# Shaping a minibinder against a core-binding domain

Our target is a core-binding (CB) domain-containing protein from Gammaproteobacteria, possibly just one domain of it: MSSPFIEQLRADMRLRGYSLKTEKSYLGWVRQYIFFHKKQHPKKLGSNEVREFLSWLANERHVAINTQKTALNALVYLYQKALGITLGDLNFSLATKQRQLPVVLSPNAVVNITLVRLAR

We start from this 63-residue minibinder: MLVNLSPEEKAEFARKIDFGKEGTALKEQLLEENGGELSPEAEEFMDYIYDVKDKELDEEFNQ

Predicted complex (target, then binder):
């Protein structure tokens, strides 16, 4: 058993009729969000932390707009459906230009990924 | 590119990654390399990392 919290979300989404693809996608984003905030339980967090993560995706990582929308939908599900917590006004822009940027990672992770790509 | 990592290299990468930021950046990179979707190989790699990280969540949330 990996995580009771993750398994509870998985069961909840299945009861609500979410597709397997949506289930995997949302759990992935929920994990990324939790780890972005130092593994704090989402009940201890709220709208500010959601905005911070999504703003980082948009403004620092420059991810595609559809990726930002999927991450938003996953976190709205987490708080409003799974936890029963209403999010306040998230009031941020999802507008970003898609561009080619180097991946920004820690030195160890960047070196490993870059070497794997260049080895081809 | 991911097919060149041994099982041991994948396991060490998954343990050492700063998952909150580096994991998100890796997911973004894998999406970009495949036109906005994860390839089957990239999906397997992310699932493996998720399994490793889910064990960390269990330990953290039970404290």
């Amino acid at each position: 058993m990996s995580s009771p919290f993750i398994e509870q979300l998985r069961a909840d989404m299945r009861l609500r009729g979410y597709s397997l693809k949506t289930e995997k996608s949302y759990l992935g984003w929920v994990r990324q969000y939790i780890f972005f905030h130092k593994k704090q339980h989402p009940k201890k967090l709220g709208s500010n932390e959601v905005r911070e993560f999504l703003s980082w995706l948009a403004n620092e990582r420059h991810v595609a707009i559809n990726t930002q929308k999927t991450a938003l939908n996953a976190l709205v599900y987490l708080y409003q459906k799974a936890l029963g917590i209403t999010l306040g006004d998230l009031n941020f822009s999802l507008a970003t230009k898609q561009r080619q940027l180097p991946v920004v990672l820690s030195p160890n992770a960047v070196v490993n990924i870059t070497l794997v790509r260049l080895a081809r | 590119m991911l097919v060149n990592l041994s099982p041991e290299e994948k396991a060490e990468f998954a343990r050492k990654i700063d998952f909150g930021k580096e994991g998100t950046a890796l997911k973004e990179q894998l999406l970009e390399e495949n036109g906005g979707e994860l390839s089957p190989e990239a999906e397997e790699f992310m699932d493996y990392i998720y399994d490793v990280k889910d064990k960390e969540l269990d330990e953290e949330f039970n404290q």

The site is mostly helical. Target residues Trp29, Phe35 and Trp56 offer aromatic surfaces, Gln32 offers hydrogen bonds, and Arg31, Lys39 and Arg61 bring positive charge. The binder meets them with its second and third helices.

Keep in mind that every structure here, and every gain, loss or tie, is computed rather than measured. Each mutant is built on the current lead and compared with it.

## 1. Position 22

We begin with aspartate in place of Glu22, a residue on binder helix 2 with no stable target contact.

Predicted affinity rises, and this becomes the current lead. Asp22 has no steady partner either, but the binder shifts, and the backbone hydrogen bond to target Gln32 passes from its Gly23 to its Gly20. Some packing on target Phe36 and Trp56 is lost, so the contacts don't clearly explain the gain.

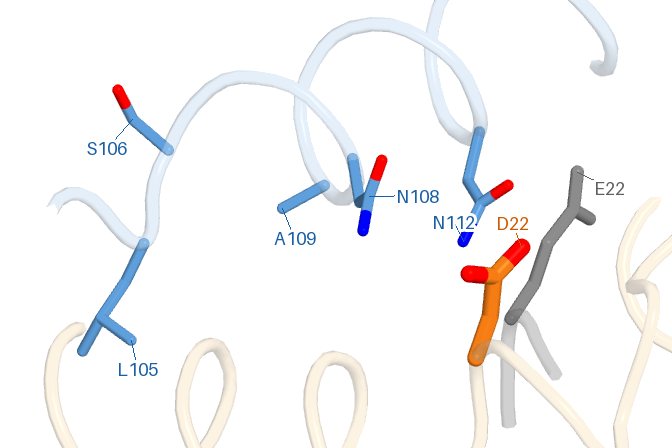
Aspartate (new, orange) in place of Glu22 (old, gray), with target residues including Leu105, Asn108 and Asn112 in blue. Here and below, any dashes link polar atoms that lie close in one sampled model; a bond that most other predictions lack is treated as absent in the text.

## 2. Positions 20 and 50

Now take valine in place of Gly20 and glutamate in place of Tyr50. The glycine makes that bond to target Gln32; the tyrosine, on helix 3, rests against target Gly28 and Arg31.

This mutant ranks far worse. Val20 reaches target Phe35, Phe36 and Trp56, and Glu50 forms a salt bridge with target Arg31, but the backbone bond disappears. Either substitution could be responsible.

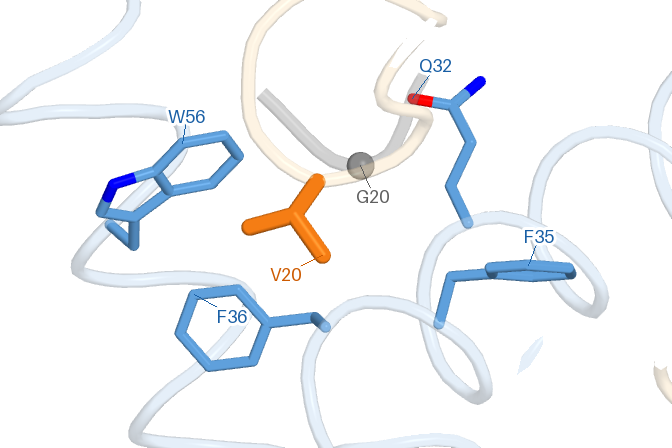
Valine in place of Gly20, with target Gln32, Phe35, Phe36 and Trp56.

## 3. Positions 23, 53 and 56

Here we have lysine in place of Gly23, arginine in place of Lys53 and alanine in place of Glu56. The glycine grazes target Gln32. The other two, on helix 3, lie against target Phe35, and the glutamate pairs with target Lys39.

Predicted affinity falls sharply. The binder sits differently, and none of the new residues holds a contact. Lost packing and charge pairing may both matter, but we can't separate the substitutions.

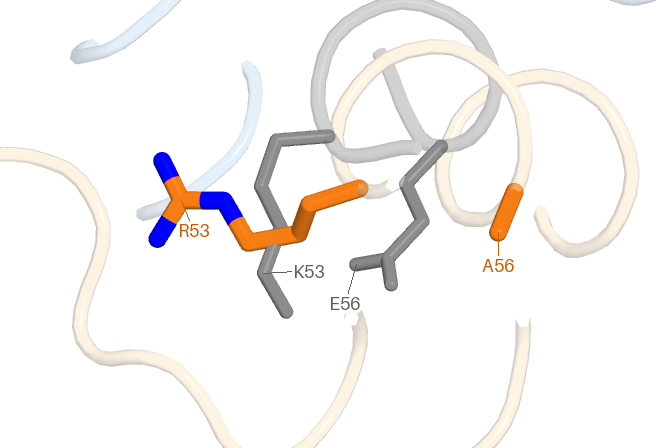
Alanine in place of Glu56 and arginine in place of Lys53, with the old binder overlaid on the new pose.

## 4. Position 20

What about tyrosine in place of Gly20 alone, where the backbone bonds to target Gln32?

The mutant is predicted to bind much more weakly. Like valine, tyrosine meets target Phe35, Phe36 and Trp56 and gives up the hydrogen bond. Glycine probably permits a close approach or backbone shape that larger residues cannot match.

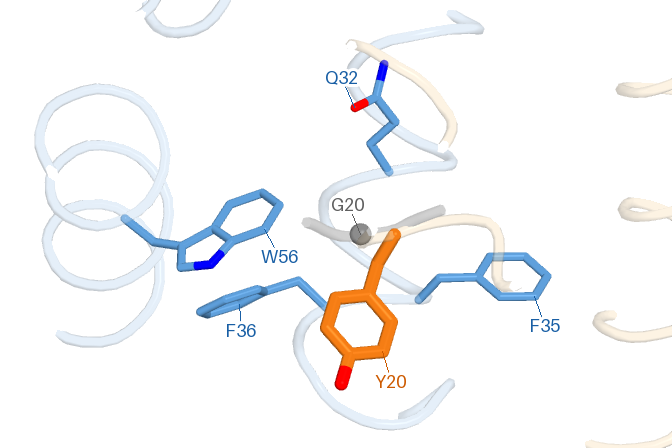
Tyrosine in place of Gly20, beside target Gln32, Phe35, Phe36 and Trp56.

## 5. Position 54

Next is isoleucine in place of Asp54, a helix 3 residue that touches target Ser2, Ser3 and Ile6 and forms a salt bridge with target Arg31.

This is computed to be strongly unfavorable. Isoleucine contacts target Ser3, Ile6, Arg31 and Phe35, but the binder moves and its Gly20 bond breaks. Hydrophobic contact apparently cannot replace the charge pair.

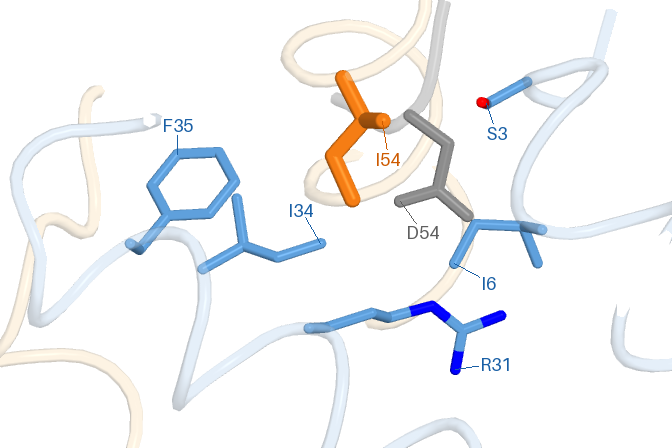
Isoleucine in place of Asp54, with the old binder overlaid on the new pose near target Ile6, Arg31 and Phe35.

## 6. Positions 24 and 58

Consider tyrosine in place of Thr24 and alanine in place of Asp58. The threonine, on helix 2, hydrogen-bonds to target Gln32; the aspartate, on helix 3, leans on target Pro4.

Predicted affinity is higher, and both substitutions join the current lead. Tyr24 lies against target Trp29, Val63 and Thr67, hydrogen-bonding to that threonine and, through a backbone bond, to target Gln32. Ala58 only brushes the target.

The binder also shifts: its Asp22 pairs with target Arg61, while its Lys21 and Lys55 gain backbone bonds to target Arg61 and Ser2, respectively. A ring with a polar tip plausibly suits this mixed patch, though tyrosine isn't tested alone.

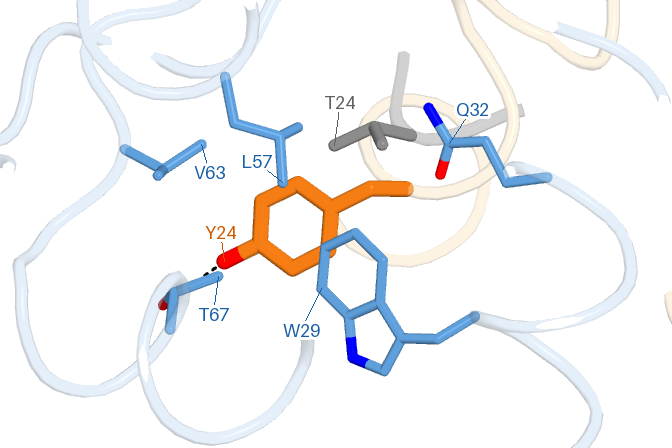
Tyrosine in place of Thr24, with target Trp29, Gln32, Val63 and Thr67.

## 7. Positions 17, 19 and 45

This mutant has phenylalanine in place of Ile17, in a loop, and leucine in place of both Phe19 and Phe45. Only Phe19, on helix 2, has steady contacts, with target Arg31, Gln32 and Phe35.

It ranks about the same, so the current lead stands. The pose shifts, Leu19 keeps target Arg31 and Phe35, and the other two remain unengaged. Position 19 seems not to need a ring.

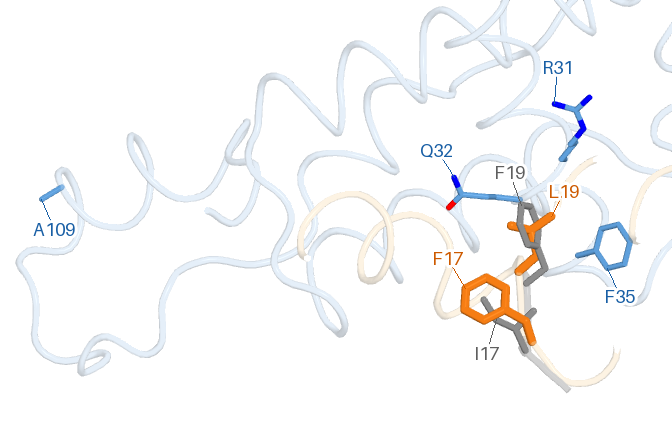
Leucine in place of Phe19 and phenylalanine in place of Ile17, with target Arg31, Gln32 and Phe35.

## 8. Position 23

Now we put tyrosine in place of Gly23, which skims target Gln32 from helix 2.

Predicted affinity is far lower. The ring rests on that glutamine, but binder Gly20 loses its bond there, and binder Lys21 and Asp22 lose their polar links to target Arg61. Bulk here probably disturbs the seating of helix 2, which would also fit the earlier lysine mutant.

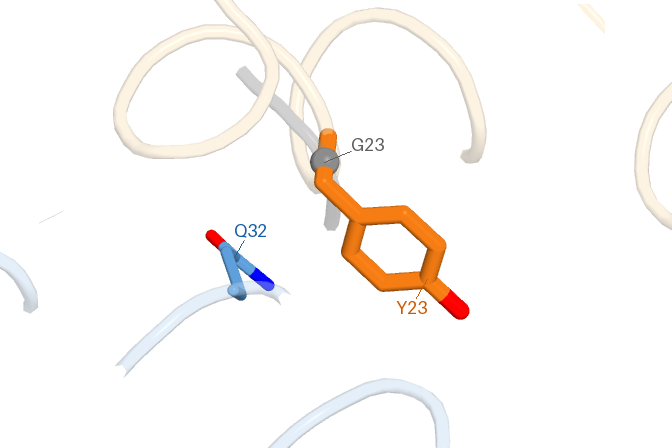
Tyrosine in place of Gly23, beside target Gln32.

## 9. Position 55

On helix 3, we try glutamate in place of Lys55, which touches target Ser2 and makes a backbone bond to it.

Predicted affinity is essentially unchanged, and we keep the lysine. Glu55 loses those contacts and just grazes target Met1, suggesting that this edge of the interface contributes little.

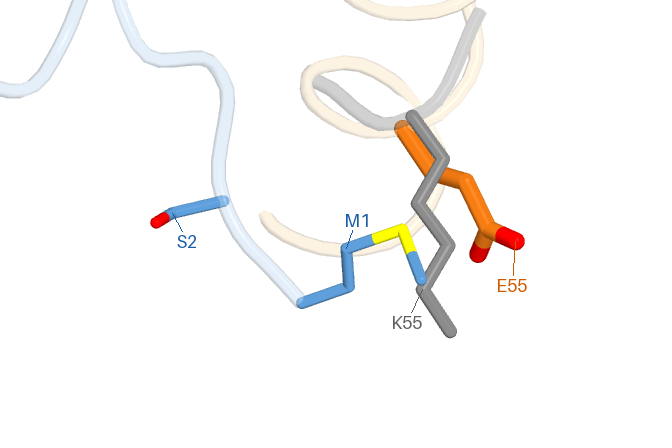
Glutamate in place of Lys55, with target Met1 and Ser2.

## 10. Position 2

Next comes alanine in place of Leu2, a binder loop residue in faint contact with target Leu118.

The ranking hardly moves, and the current lead stays. Ala2 finds no partner, and the shifted binder lets go of target Ser2 at its Lys55. Both contacts look dispensable.

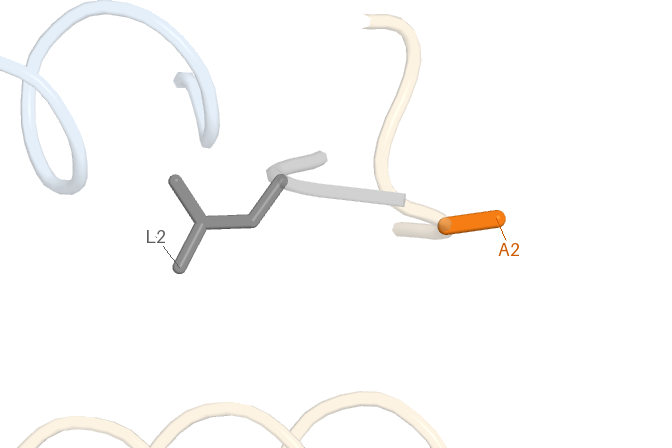
Alanine in place of Leu2, with the old binder overlaid on the new pose.

## 11. Positions 21 and 55

Take tryptophan in place of Lys21 and tyrosine in place of Lys55. The first lysine lies against target Trp56 and makes a backbone bond to target Arg61; the second bonds to target Ser2.

The pair ranks far worse, with no reliable binding arrangement to inspect. Since position 55 tolerates glutamate, we might suspect the tryptophan, but tyrosine could also be at fault.

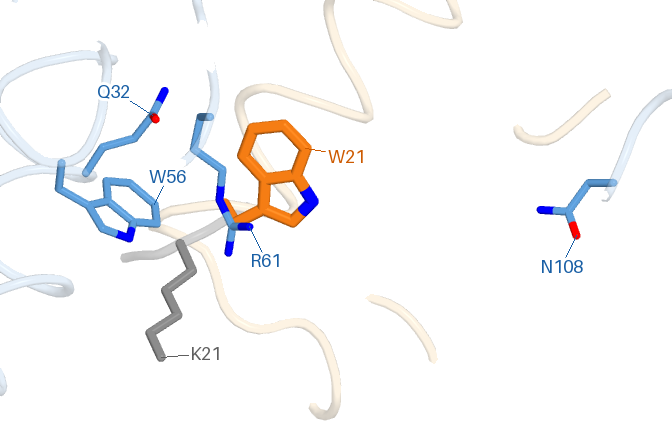
Tryptophan in place of Lys21, with target Gln32, Trp56 and Arg61.

## 12. Positions 17 and 55

Here phenylalanine in place of Ile17, which has no lasting contact, accompanies glutamate in place of Lys55, the partner of target Ser2.

The combination is computed to be roughly neutral and isn't kept. Phe17 stays unengaged, Glu55 rests on target Met1, and a shift costs binder Lys21 its backbone bond. Both positions appear to accept these residues.

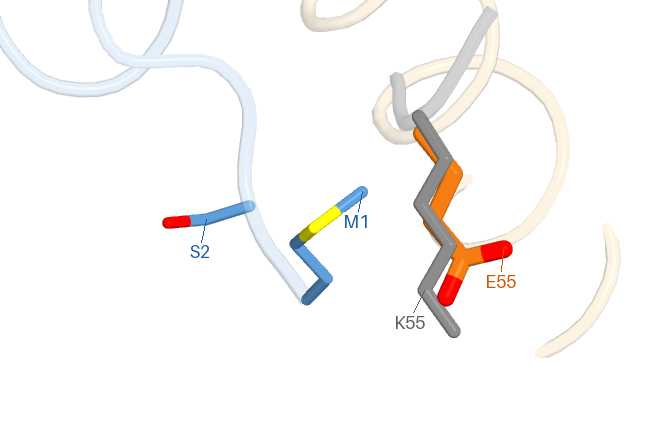
Glutamate in place of Lys55, beside target Met1 and Ser2.

## 13. Position 53

What happens with tryptophan in place of Lys53, which lies along target Phe35?

Predicted affinity falls steeply. Tryptophan still meets that phenylalanine, while binder Leu57 loses target Lys39 and binder Leu2 gains target Ile113. A slender, flexible chain may fit better here, but these modest contact changes don't explain so large a drop.

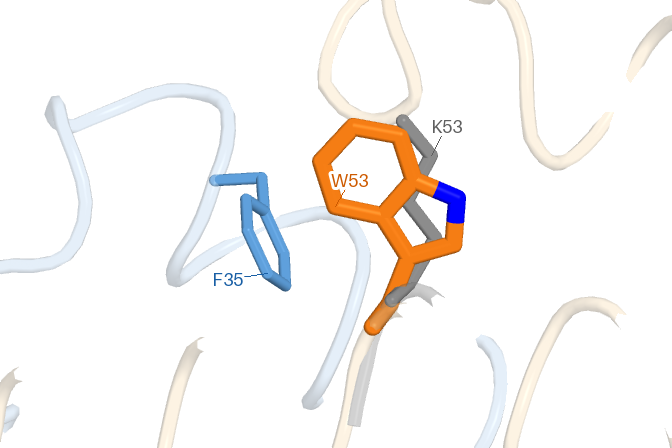
Tryptophan in place of Lys53, with target Phe35.

## 14. Positions 5, 13 and 25

We now have glutamate in place of Leu5, arginine in place of Phe13 and leucine in place of Ala25. Leu5, in a loop, and Phe13, on helix 1, brush target Leu118 and Thr114, respectively. Ala25, on helix 2, has no steady partner.

This mutant is predicted to bind far more weakly. Arg13 reaches target Leu115, and Leu25 meets target Trp56, Leu57 and Arg61. Yet the binder shifts, losing the backbone bonds at its Gly20 and Lys21. Those losses may outweigh the added packing, though we can't blame any one substitution.

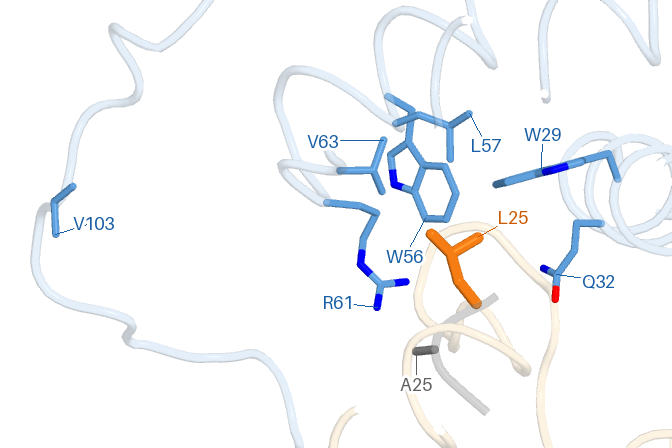
Leucine in place of Ala25, with target residues including Trp56, Leu57 and Arg61.

## 15. Positions 32, 53 and 54

Next are glutamine in place of Glu32, valine in place of Lys53 and histidine in place of Asp54. Binder Glu32 has no stable contact, the lysine touches target Phe35, and the aspartate pairs with target Arg31.

The set is computed to be highly unfavorable, and the binder's placement is uncertain. Removing the charge at 54 is a plausible cause, given the isoleucine result, but it isn't isolated here.

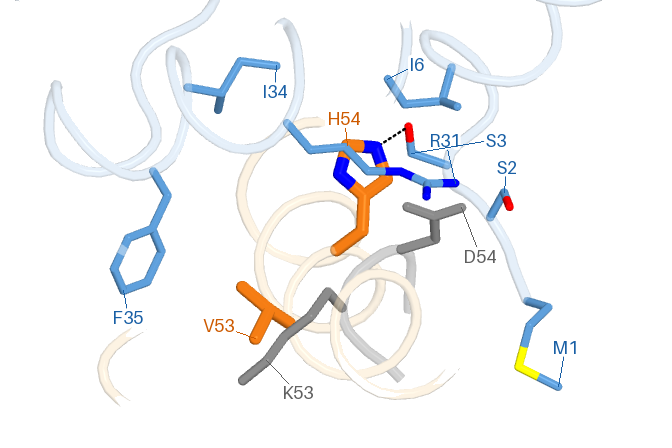
Histidine in place of Asp54 and valine in place of Lys53, with target Ile6, Arg31 and Phe35.

## 16. Positions 13, 19 and 50

Consider histidine in place of Phe13, lysine in place of Phe19 and isoleucine in place of Tyr50. Phe13 grazes target Thr114, Phe19 covers target Arg31, Gln32 and Phe35, and Tyr50 leans on the same arginine.

Predicted affinity is much lower, and no trustworthy pose emerges. Lysine near target Arg31 could be repelled, but with three substitutions and no contacts to read, that is conjecture.

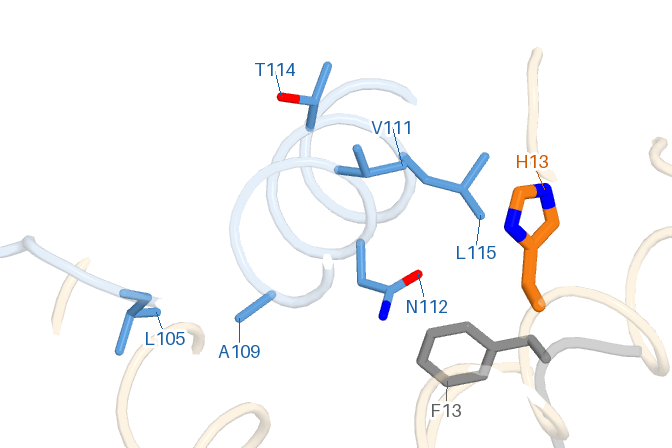
Histidine in place of Phe13, with target residues including Val111, Thr114 and Leu115.

## 17. Positions 16, 17 and 19

Now take glutamate in place of Lys16, on helix 1, phenylalanine in place of Ile17 and leucine in place of Phe19. Of these, only Phe19 steadily touches the target, at Arg31, Gln32 and Phe35.

The mutant ranks better and becomes the current lead. Glu16 just reaches target Leu118, Phe17 has no steady partner, and Leu19 retains target Arg31 and Phe35. The latter two substitutions appear earlier in a neutral mutant, which hints at Glu16, perhaps through attraction to a positively charged target. But that mutant also changes position 45, so the comparison is imperfect, and the contacts don't explain the gain.

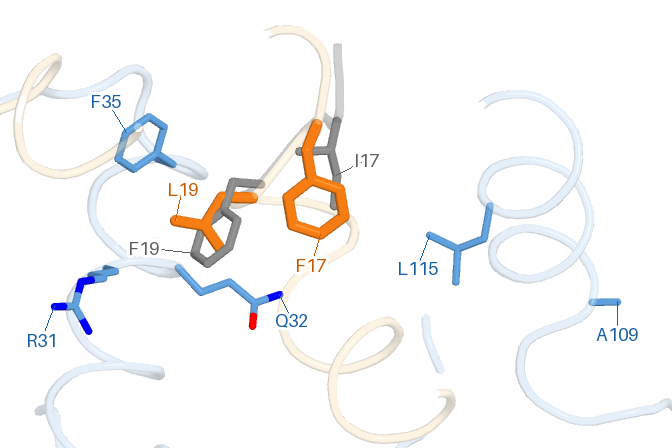
Leucine in place of Phe19 and phenylalanine in place of Ile17, with target Arg31, Gln32, Phe35 and Leu115.

## What the predictions favor

That mutant is our best overall and ranks far better than the start. It carries Glu16, Phe17, Leu19, Asp22, Tyr24 and Ala58.

Here is its sequence: MLVNLSPEEKAEFAREFDLGKDGYALKEQLLEENGGELSPEAEEFMDYIYDVKDKELAEEFNQ

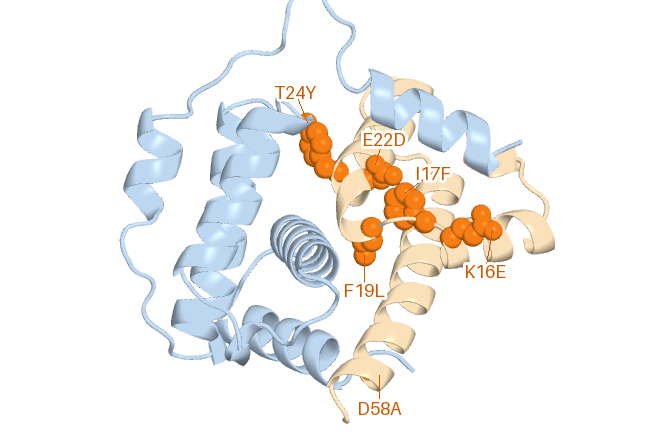
The final complex, with the target pale blue, the binder pale orange and side chains that differ from the start as orange spheres.

So what does this target want? On binder helix 2, the predictions favor glycine at 20 and 23, with backbone bonds from positions 20 and 24 to target Gln32. They favor leucine or phenylalanine at 19, against target Arg31 and Phe35. The best design also sets its Tyr24 against target Trp29, Val63 and Thr67, its Lys21 along target Trp56, and its Asp22 opposite target Arg61.

On helix 3, the favored pattern pairs binder Asp54 with target Arg31 and keeps binder Tyr50 and Lys53 against target Arg31 and Phe35, respectively. Binder Glu56 and Glu60 pair with target Lys39, while binder Leu57 and Phe61 cover the hydrophobic surface around target Ile34. From helix 1, Phe13 meets target Leu115 and Leu118. These last five positions are never varied alone, so their roles rest mainly on modelled contacts.

Binder positions 2, 17 and 55 show some freedom. What the predictions disfavor is bulk at 20 or 23, tryptophan at 53 and loss of the acid at 54. Above all, they discourage extra packing that comes at the cost of the Gly20 backbone bond to target Gln32.